Scientist: The target is a DUF7007 domain-containing protein from Rhizobium.

Target sequence: MAVIYADGIVFHMTSGHGGLHLSADRNTKVHPLLRKDTPWYEEDCEWTIVAVTFPDLFTAYERSMAEKTVRNIWPYAWEMIHGCVLAEGESWAKDRRAFD

Starting minibinder: SYAERARRIAAEVDDERAREVIEALGEVADLEEVSPARMRELLRLVKALSESEVERVHRALERHGAGGLLLLFNYFLRQ

Backbone model:
């Protein structure tokens, strides 16, 4: 099954592969540090990259959840994009790396 | 499957309308093709939700990490 989520963004739901497919024009708007080398953003957590890039297409609830998820999973990209340094407890992936 | 996952999530939700929507989303998400009548029925169910019921659906889907069902739900909310 597929639904047109927005112009240039199609949500596909298939057994074993659900995600957002971005047109080339849409994909170029994704920040380079978050951009996939395919047009596919998986439904599990990668959709949050799309939500932070095109927040007008999502509800306030989704935008808040997406910001938390991007910060937690891609802390380096988050820090570079926002010009900040995440503290202890602000990112799962950064906290885990610190224990290495 | 989306339908099996949706049933598990819905079982933890007290609100009858929220449960009905979550289960319907799962059934539709598993189909290769969905009739226009089925899509209209699901849209009616989603649009009948109160703000508190919408919040309950959102929280349930987030708690279970159900991103695909969340994306489909918000597709209908935006219609």
């Amino acid at each position: 099954m597929a639904v047109i989520y927005a112009d240039g963004i199609v949500f596909h739901m298939t057994s074993g592969h659900g995600g957002l497919h971005l047109s080339a024009d849409r994909n170029t708007k994704v920040h380079p540090l978050l951009r996939k080398d395919t047009p596919w953003y998986e439904e599990d957590c990668e959709w949050t990259i799309v939500a932070v890039t095109f927040p007008d297409l999502f509800t306030a609830y989704e935008r808040s959840m997406a910001e938390k998820t991007v910060r937690n999973i891609w802390p380096y990209a988050w820090e570079m994009i926002h010009g900040c340094v995440l503290a202890e407890g602000e990112s799962w992936a950064k906290d885990r790396r610190a224990f290495d | 499957s989306y339908a099996e996952r949706a049933r598990r999530i819905a079982a933890e939700v007290d609100d009858e309308r929220a449960r009905e929507v979550i289960e319907a989303l799962g059934e539709v998400a598993d189909l290769e093709e969905v009739s226009p009548a089925r899509m209209r029925e699901l849209l009616r169910l989603v649009k009948a939700l109160s703000e508190s019921e919408v919040e309950r659906v959102h929280r349930a889907l987030e708690r279970h990490g159900a991103g695909g069902l969340l994306l489909l739900f918000n597709y209908f909310l935006r219609q």

Colleague: Every structure and outcome here is a computed prediction, and none is a measurement.

Scientist: The first step is G68D, in the binder's fifth helix. What happens?

Colleague: Predicted binding is much weaker, so G68 stays. The glycine only grazes the target's F11 and E43, and with aspartate the complex cannot be modelled with confidence. A side chain may crowd this spot, and a negative charge beside E43 could add repulsion.

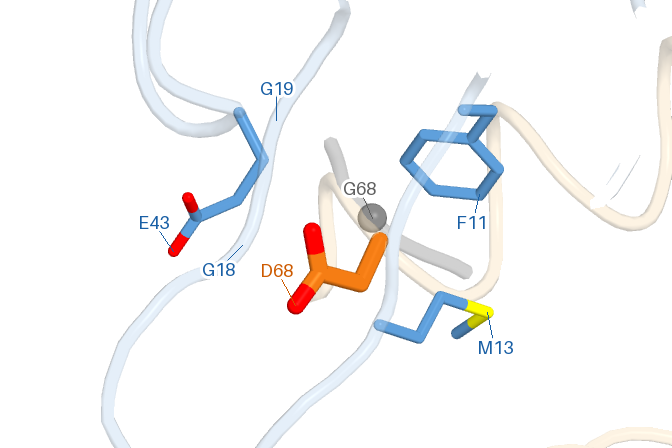
G68D near target F11, M13 and E43, with the old side chain in gray, the new one in orange and target residues in blue. Here and below, any dashes link polar atoms that lie close in one sampled model; the discussion ignores those that don't recur across predictions.

Scientist: What about L70F, in the same helix?

Colleague: That is predicted to improve binding, and it becomes the best design so far. Leucine rests against target W47 and M65. Phenylalanine keeps both and also reaches Y61 and E62, so its broad ring probably covers this helical patch more fully. Contacts shift elsewhere too: binder A29 now meets target M13, while binder N74 loses its hydrogen bond to target E62.

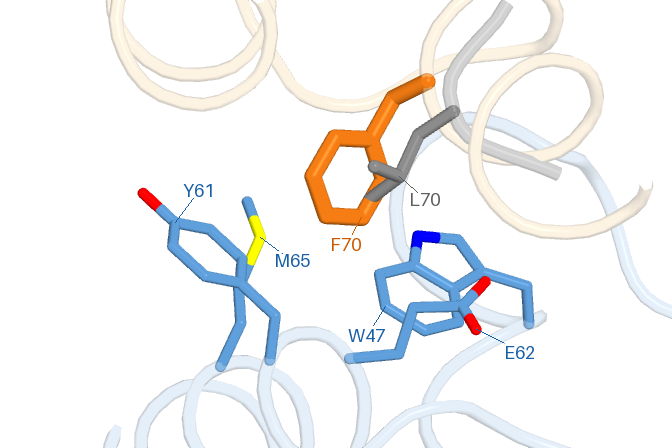
L70F with target W47, Y61, E62 and M65.

Scientist: With F70 in place, how does H58F in the fourth helix fare?

Colleague: It is predicted to impair binding severely, and H58 stays. Histidine lies against target Y61, and phenylalanine touches both Y61 and E62. Binder N74 gains hydrogen bonds, but binder A29 and L72 lose their contacts with target M13 and M1, respectively. The larger, nonpolar ring may shift how the binder sits.

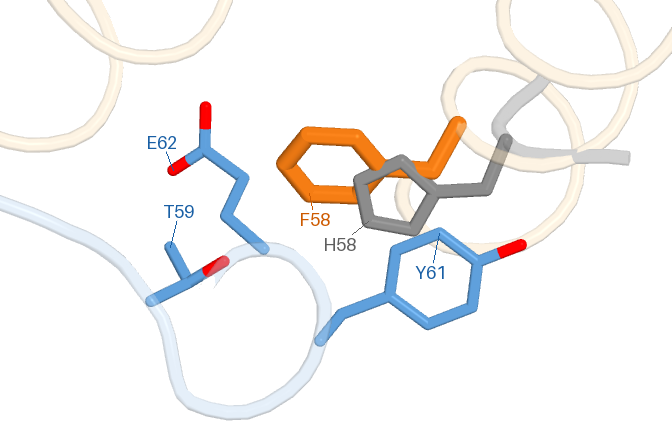
H58F with target T59, Y61 and E62.

Scientist: And Y2F, in the first helix?

Colleague: Predicted binding falls sharply, so the tyrosine is kept. Y2 leans on target M13 and E43 and hydrogen-bonds to E43. Phenylalanine still touches both, plus G16 and H17, but has no hydroxyl to make that bond. Binder N74 also loses its hold on target T59. The hydroxyl seems to help anchor the binder.

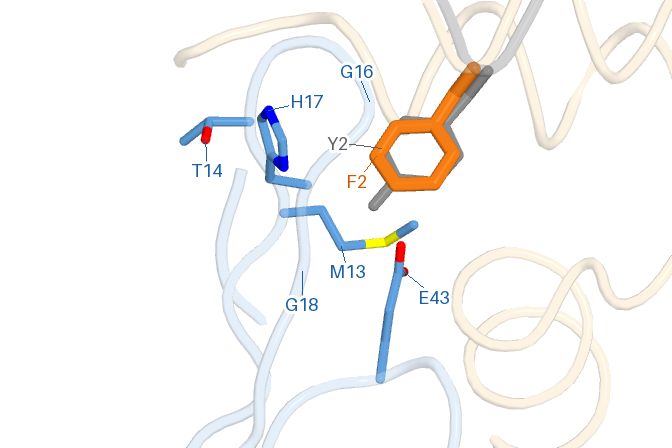
Y2F with target M13, G16, H17 and E43.

Scientist: What does H58N do?

Colleague: Predicted binding is stronger, making L70F+H58N the best design so far. Asparagine touches target Y61, as histidine does. Elsewhere, binder L72 gains contact with target V3, and the backbone of binder G68 loses a hydrogen bond to target E43. The contacts give no clear explanation, but taken with the phenylalanine result, this suggests a small polar residue suits the position.

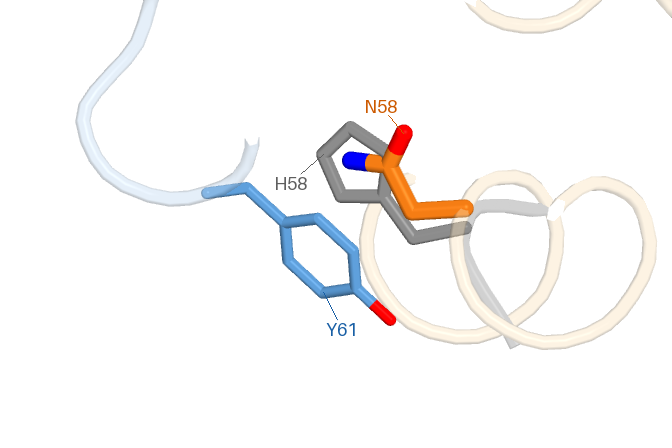
H58N beside target Y61.

Scientist: Next is A29L, in the second helix.

Colleague: Binding is predicted to be far weaker, so we keep alanine. Both residues touch target M13. With leucine, though, binder L72 loses target V3 and M13, and the backbone hydrogen bond with target M1 passes from binder L31 to E32. The extra bulk plausibly nudges the binder away from these strands.

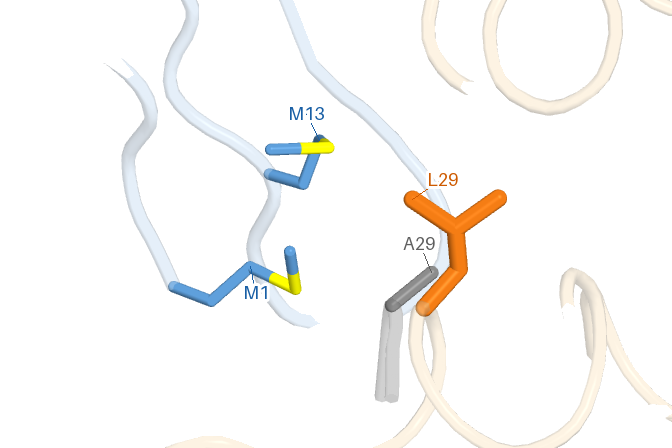
A29L with target M1 and M13.

Scientist: How about Y75M, in the fifth helix?

Colleague: This replacement is predicted to impair binding greatly and is dropped. Tyrosine spans target V3 and Y5, whereas methionine holds only V3. The backbone of binder L71 loses its hydrogen bond to Y5, and binder L31 and M39 lose their contacts with target M1. A flexible chain seems a poor substitute for a flat ring across this strand.

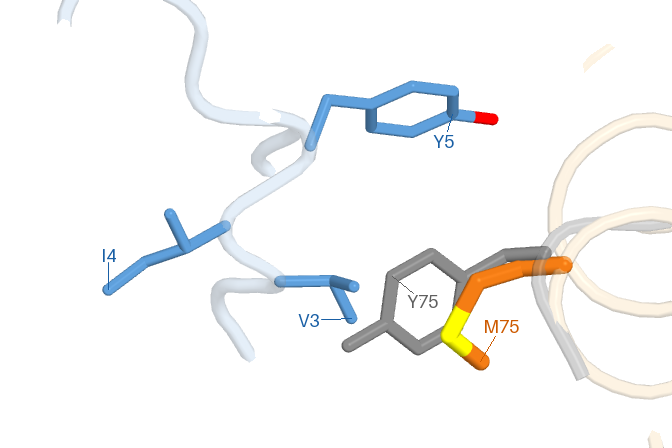
Y75M with target V3, I4 and Y5.

Scientist: What comes of Y2D?

Colleague: Predicted binding is weaker, and Y2 again stays. Aspartate just brushes target M13 and T14, giving up the ring's packing and the hydrogen bond to E43. Neither replacement here can donate that bond, which may explain both losses. Why aspartate costs less than phenylalanine is unclear from the contacts.

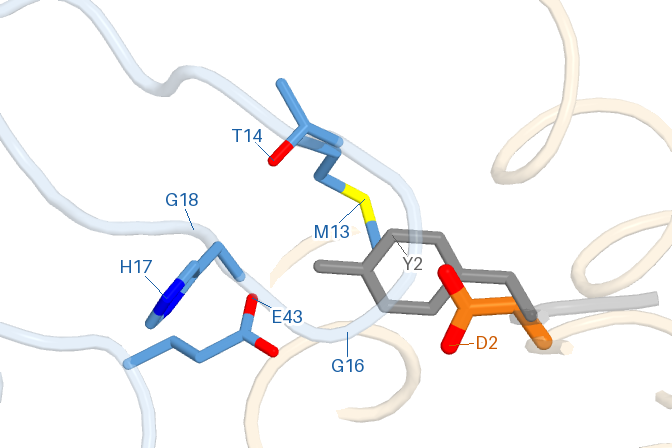
Y2D with target M13, T14 and E43.

Scientist: And L71Y, in the fifth helix?

Colleague: The prediction is for much weaker binding, so leucine remains. L71 nestles among target F11, E43 and W47, with its backbone hydrogen-bonded to Y5. The tyrosine variant yields no reliable arrangement of the complex, so its contacts are unknown. A longer, rigid side chain with a polar tip may not fit this largely aromatic site.

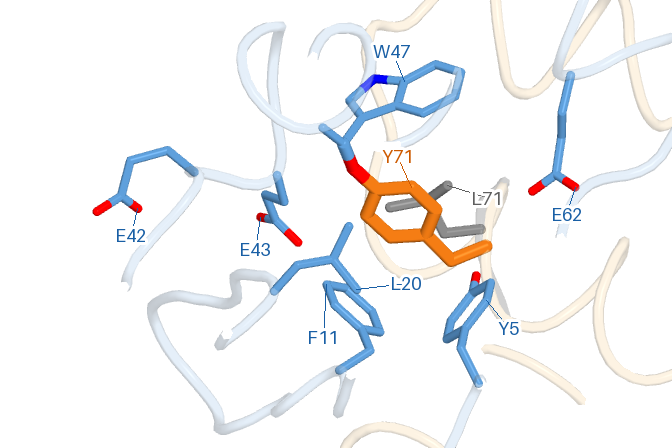
L71Y with target Y5, F11, E43 and W47.

Scientist: What happens with G68K?

Colleague: It is predicted to impair binding heavily, and glycine is retained. G68 sits lightly by target F11, M13 and E43. Lysine lies along E43 and hydrogen-bonds to the backbone of T14, but binder Y2 loses its packing against M13 and E43, and binder V28 loses target M1. Since both charges fare badly here, lack of room is a likelier cause than charge alone.

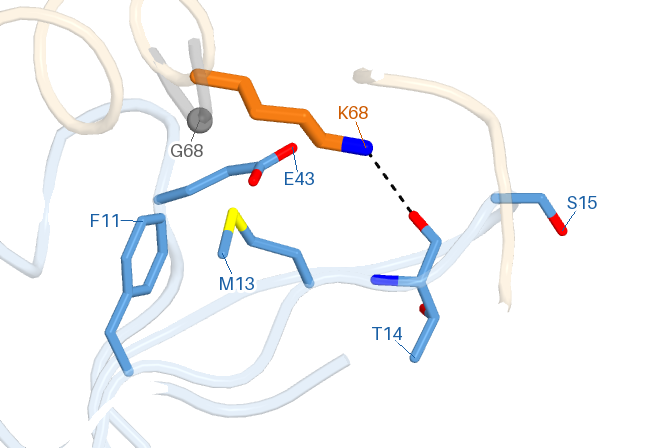
G68K with target F11, M13, T14 and E43.

Scientist: How does V21I in the second helix compare?

Colleague: Predicted binding is essentially unchanged, and the replacement is not carried forward. Neither valine nor isoleucine makes lasting contact with the target. Binder L72 loses target V3, apparently at little cost.

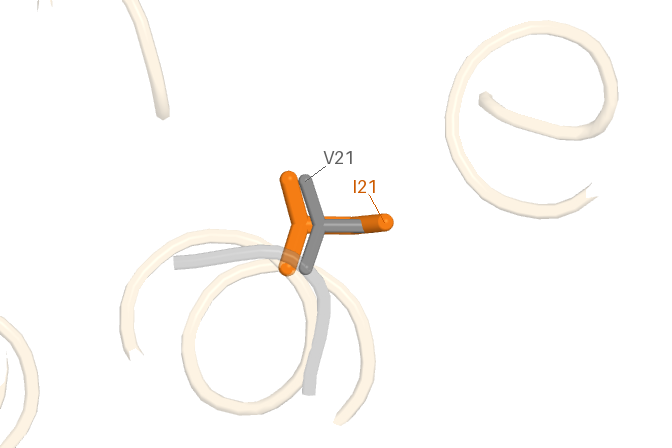
V21I, with no target residue close enough to be drawn.

Scientist: What about F70Y?

Colleague: Binding is predicted to be about the same, so F70 stays. Tyrosine keeps target W47 and E62 and hydrogen-bonds to the backbone of Y61, but gives up phenylalanine's packing against Y61 and M65. Binder E62 also loses its hydrogen bond to target Y61. Gains and losses may cancel, and either ring seems acceptable.

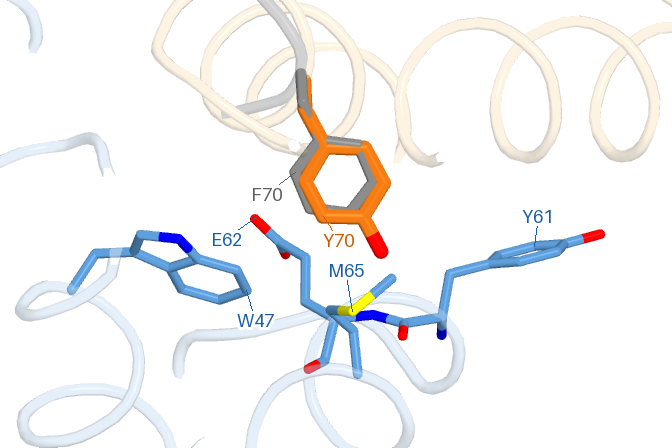
F70Y with target W47, Y61, E62 and M65.

Scientist: And R78V, near the end of the fifth helix?

Colleague: That is predicted to impair binding, so arginine is kept. R78 stretches along target L57, F58 and T59 and hydrogen-bonds to the backbone of D56 and L57. Valine makes only glancing contact with T59. It lacks both the reach and the hydrogen-bond donors, which probably accounts for the loss.

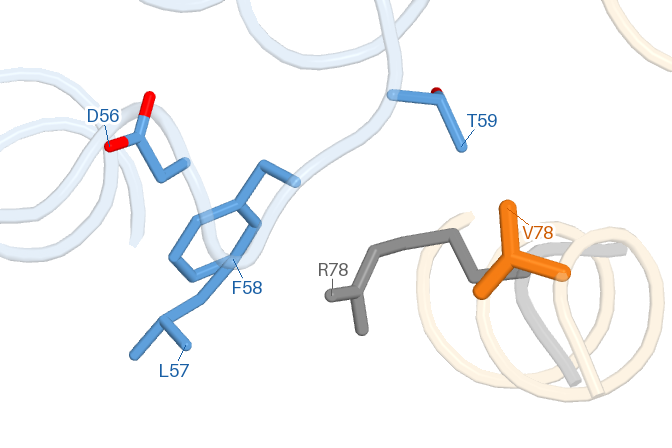
R78V with target D56, L57, F58 and T59.

Scientist: What does D30E do in the second helix?

Colleague: Predicted binding hardly moves, and D30 stays. Neither residue engages the target consistently, and the charge is conserved, so the interface has little reason to change.

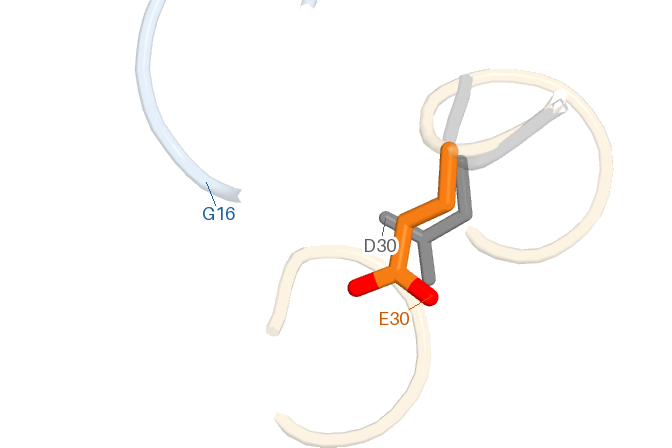
D30E near target G16.

Scientist: How about G67N, in the fifth helix?

Colleague: It leaves predicted binding about level and is not adopted. Glycine only skims target E43. Asparagine rests against D44 and hydrogen-bonds to its backbone, while binder G68 regains its backbone bond to E43. There seems to be more room here than at position 68, but the new bonds may merely replace ones made with water.

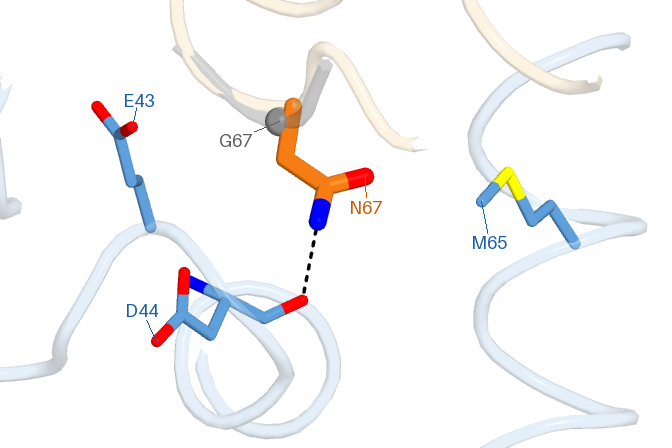
G67N with target E43, D44 and M65.

Scientist: And N74Y, also in that helix?

Colleague: Predicted binding is far weaker, so N74 remains. Asparagine touches target T59 and E62 and hydrogen-bonds to T59. Tyrosine adds contact with Y61 but loses that bond. Binder R78 gains a salt bridge with target E62 while losing its bond to the backbone of D56, and binder A29 and L72 lose target M13 and V3, respectively. The bulky ring may pry the interface out of position.

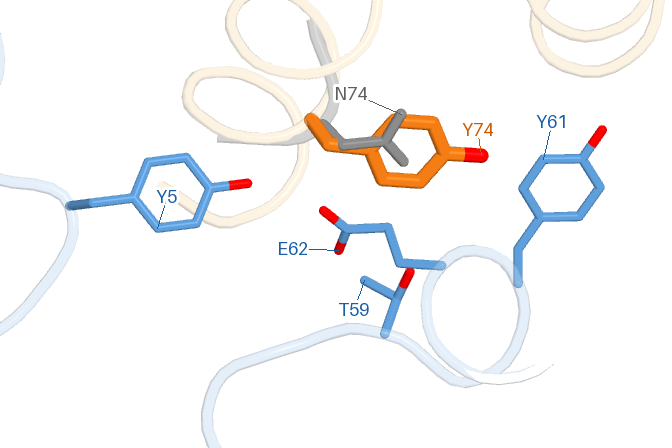
N74Y with target Y5, T59, Y61 and E62.

Scientist: Which design is best overall?

Colleague: The one carrying L70F+H58N. Its predicted binding is much stronger than the starting design's, and its interface is modelled with confidence.

Final sequence: SYAERARRIAAEVDDERAREVIEALGEVADLEEVSPARMRELLRLVKALSESEVERVNRALERHGAGGLFLLFNYFLRQ

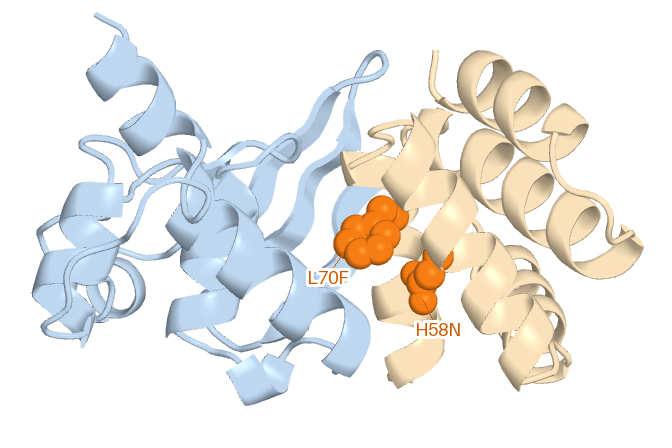
The whole final complex, with the target in pale blue, the binder in pale orange and the side chains that differ from the start as orange spheres.

Scientist: So what does this target want from a binder?

Colleague: The predictions favor an interface carried mainly by the binder's fifth helix. They favor phenylalanine or tyrosine at 70, over the target's W47 and Y61 patch, leucine at 71 among target F11, E43 and W47, and tyrosine at 75 across target V3 and Y5. On the polar side, they favor asparagine at 74 bonding to target T59, and arginine at 78 reaching the backbone of target D56 and L57.

Outside that helix, they favor tyrosine at 2, bonding to target E43, and a small polar residue at 58 beside target Y61. Binder V28, V34, M39 and L72 gather around target M1, though their importance is untested. The conservative replacements at 21 and 30, and asparagine at 67, make little predicted difference.

The predictions argue against anything bulky in place of G68 or A29, large aromatic rings at 58, 71 or 74, and giving up the ring at 75 or the hydrogen-bond donors at 2 and 78. A new contact is worth little if it displaces ones that already fit.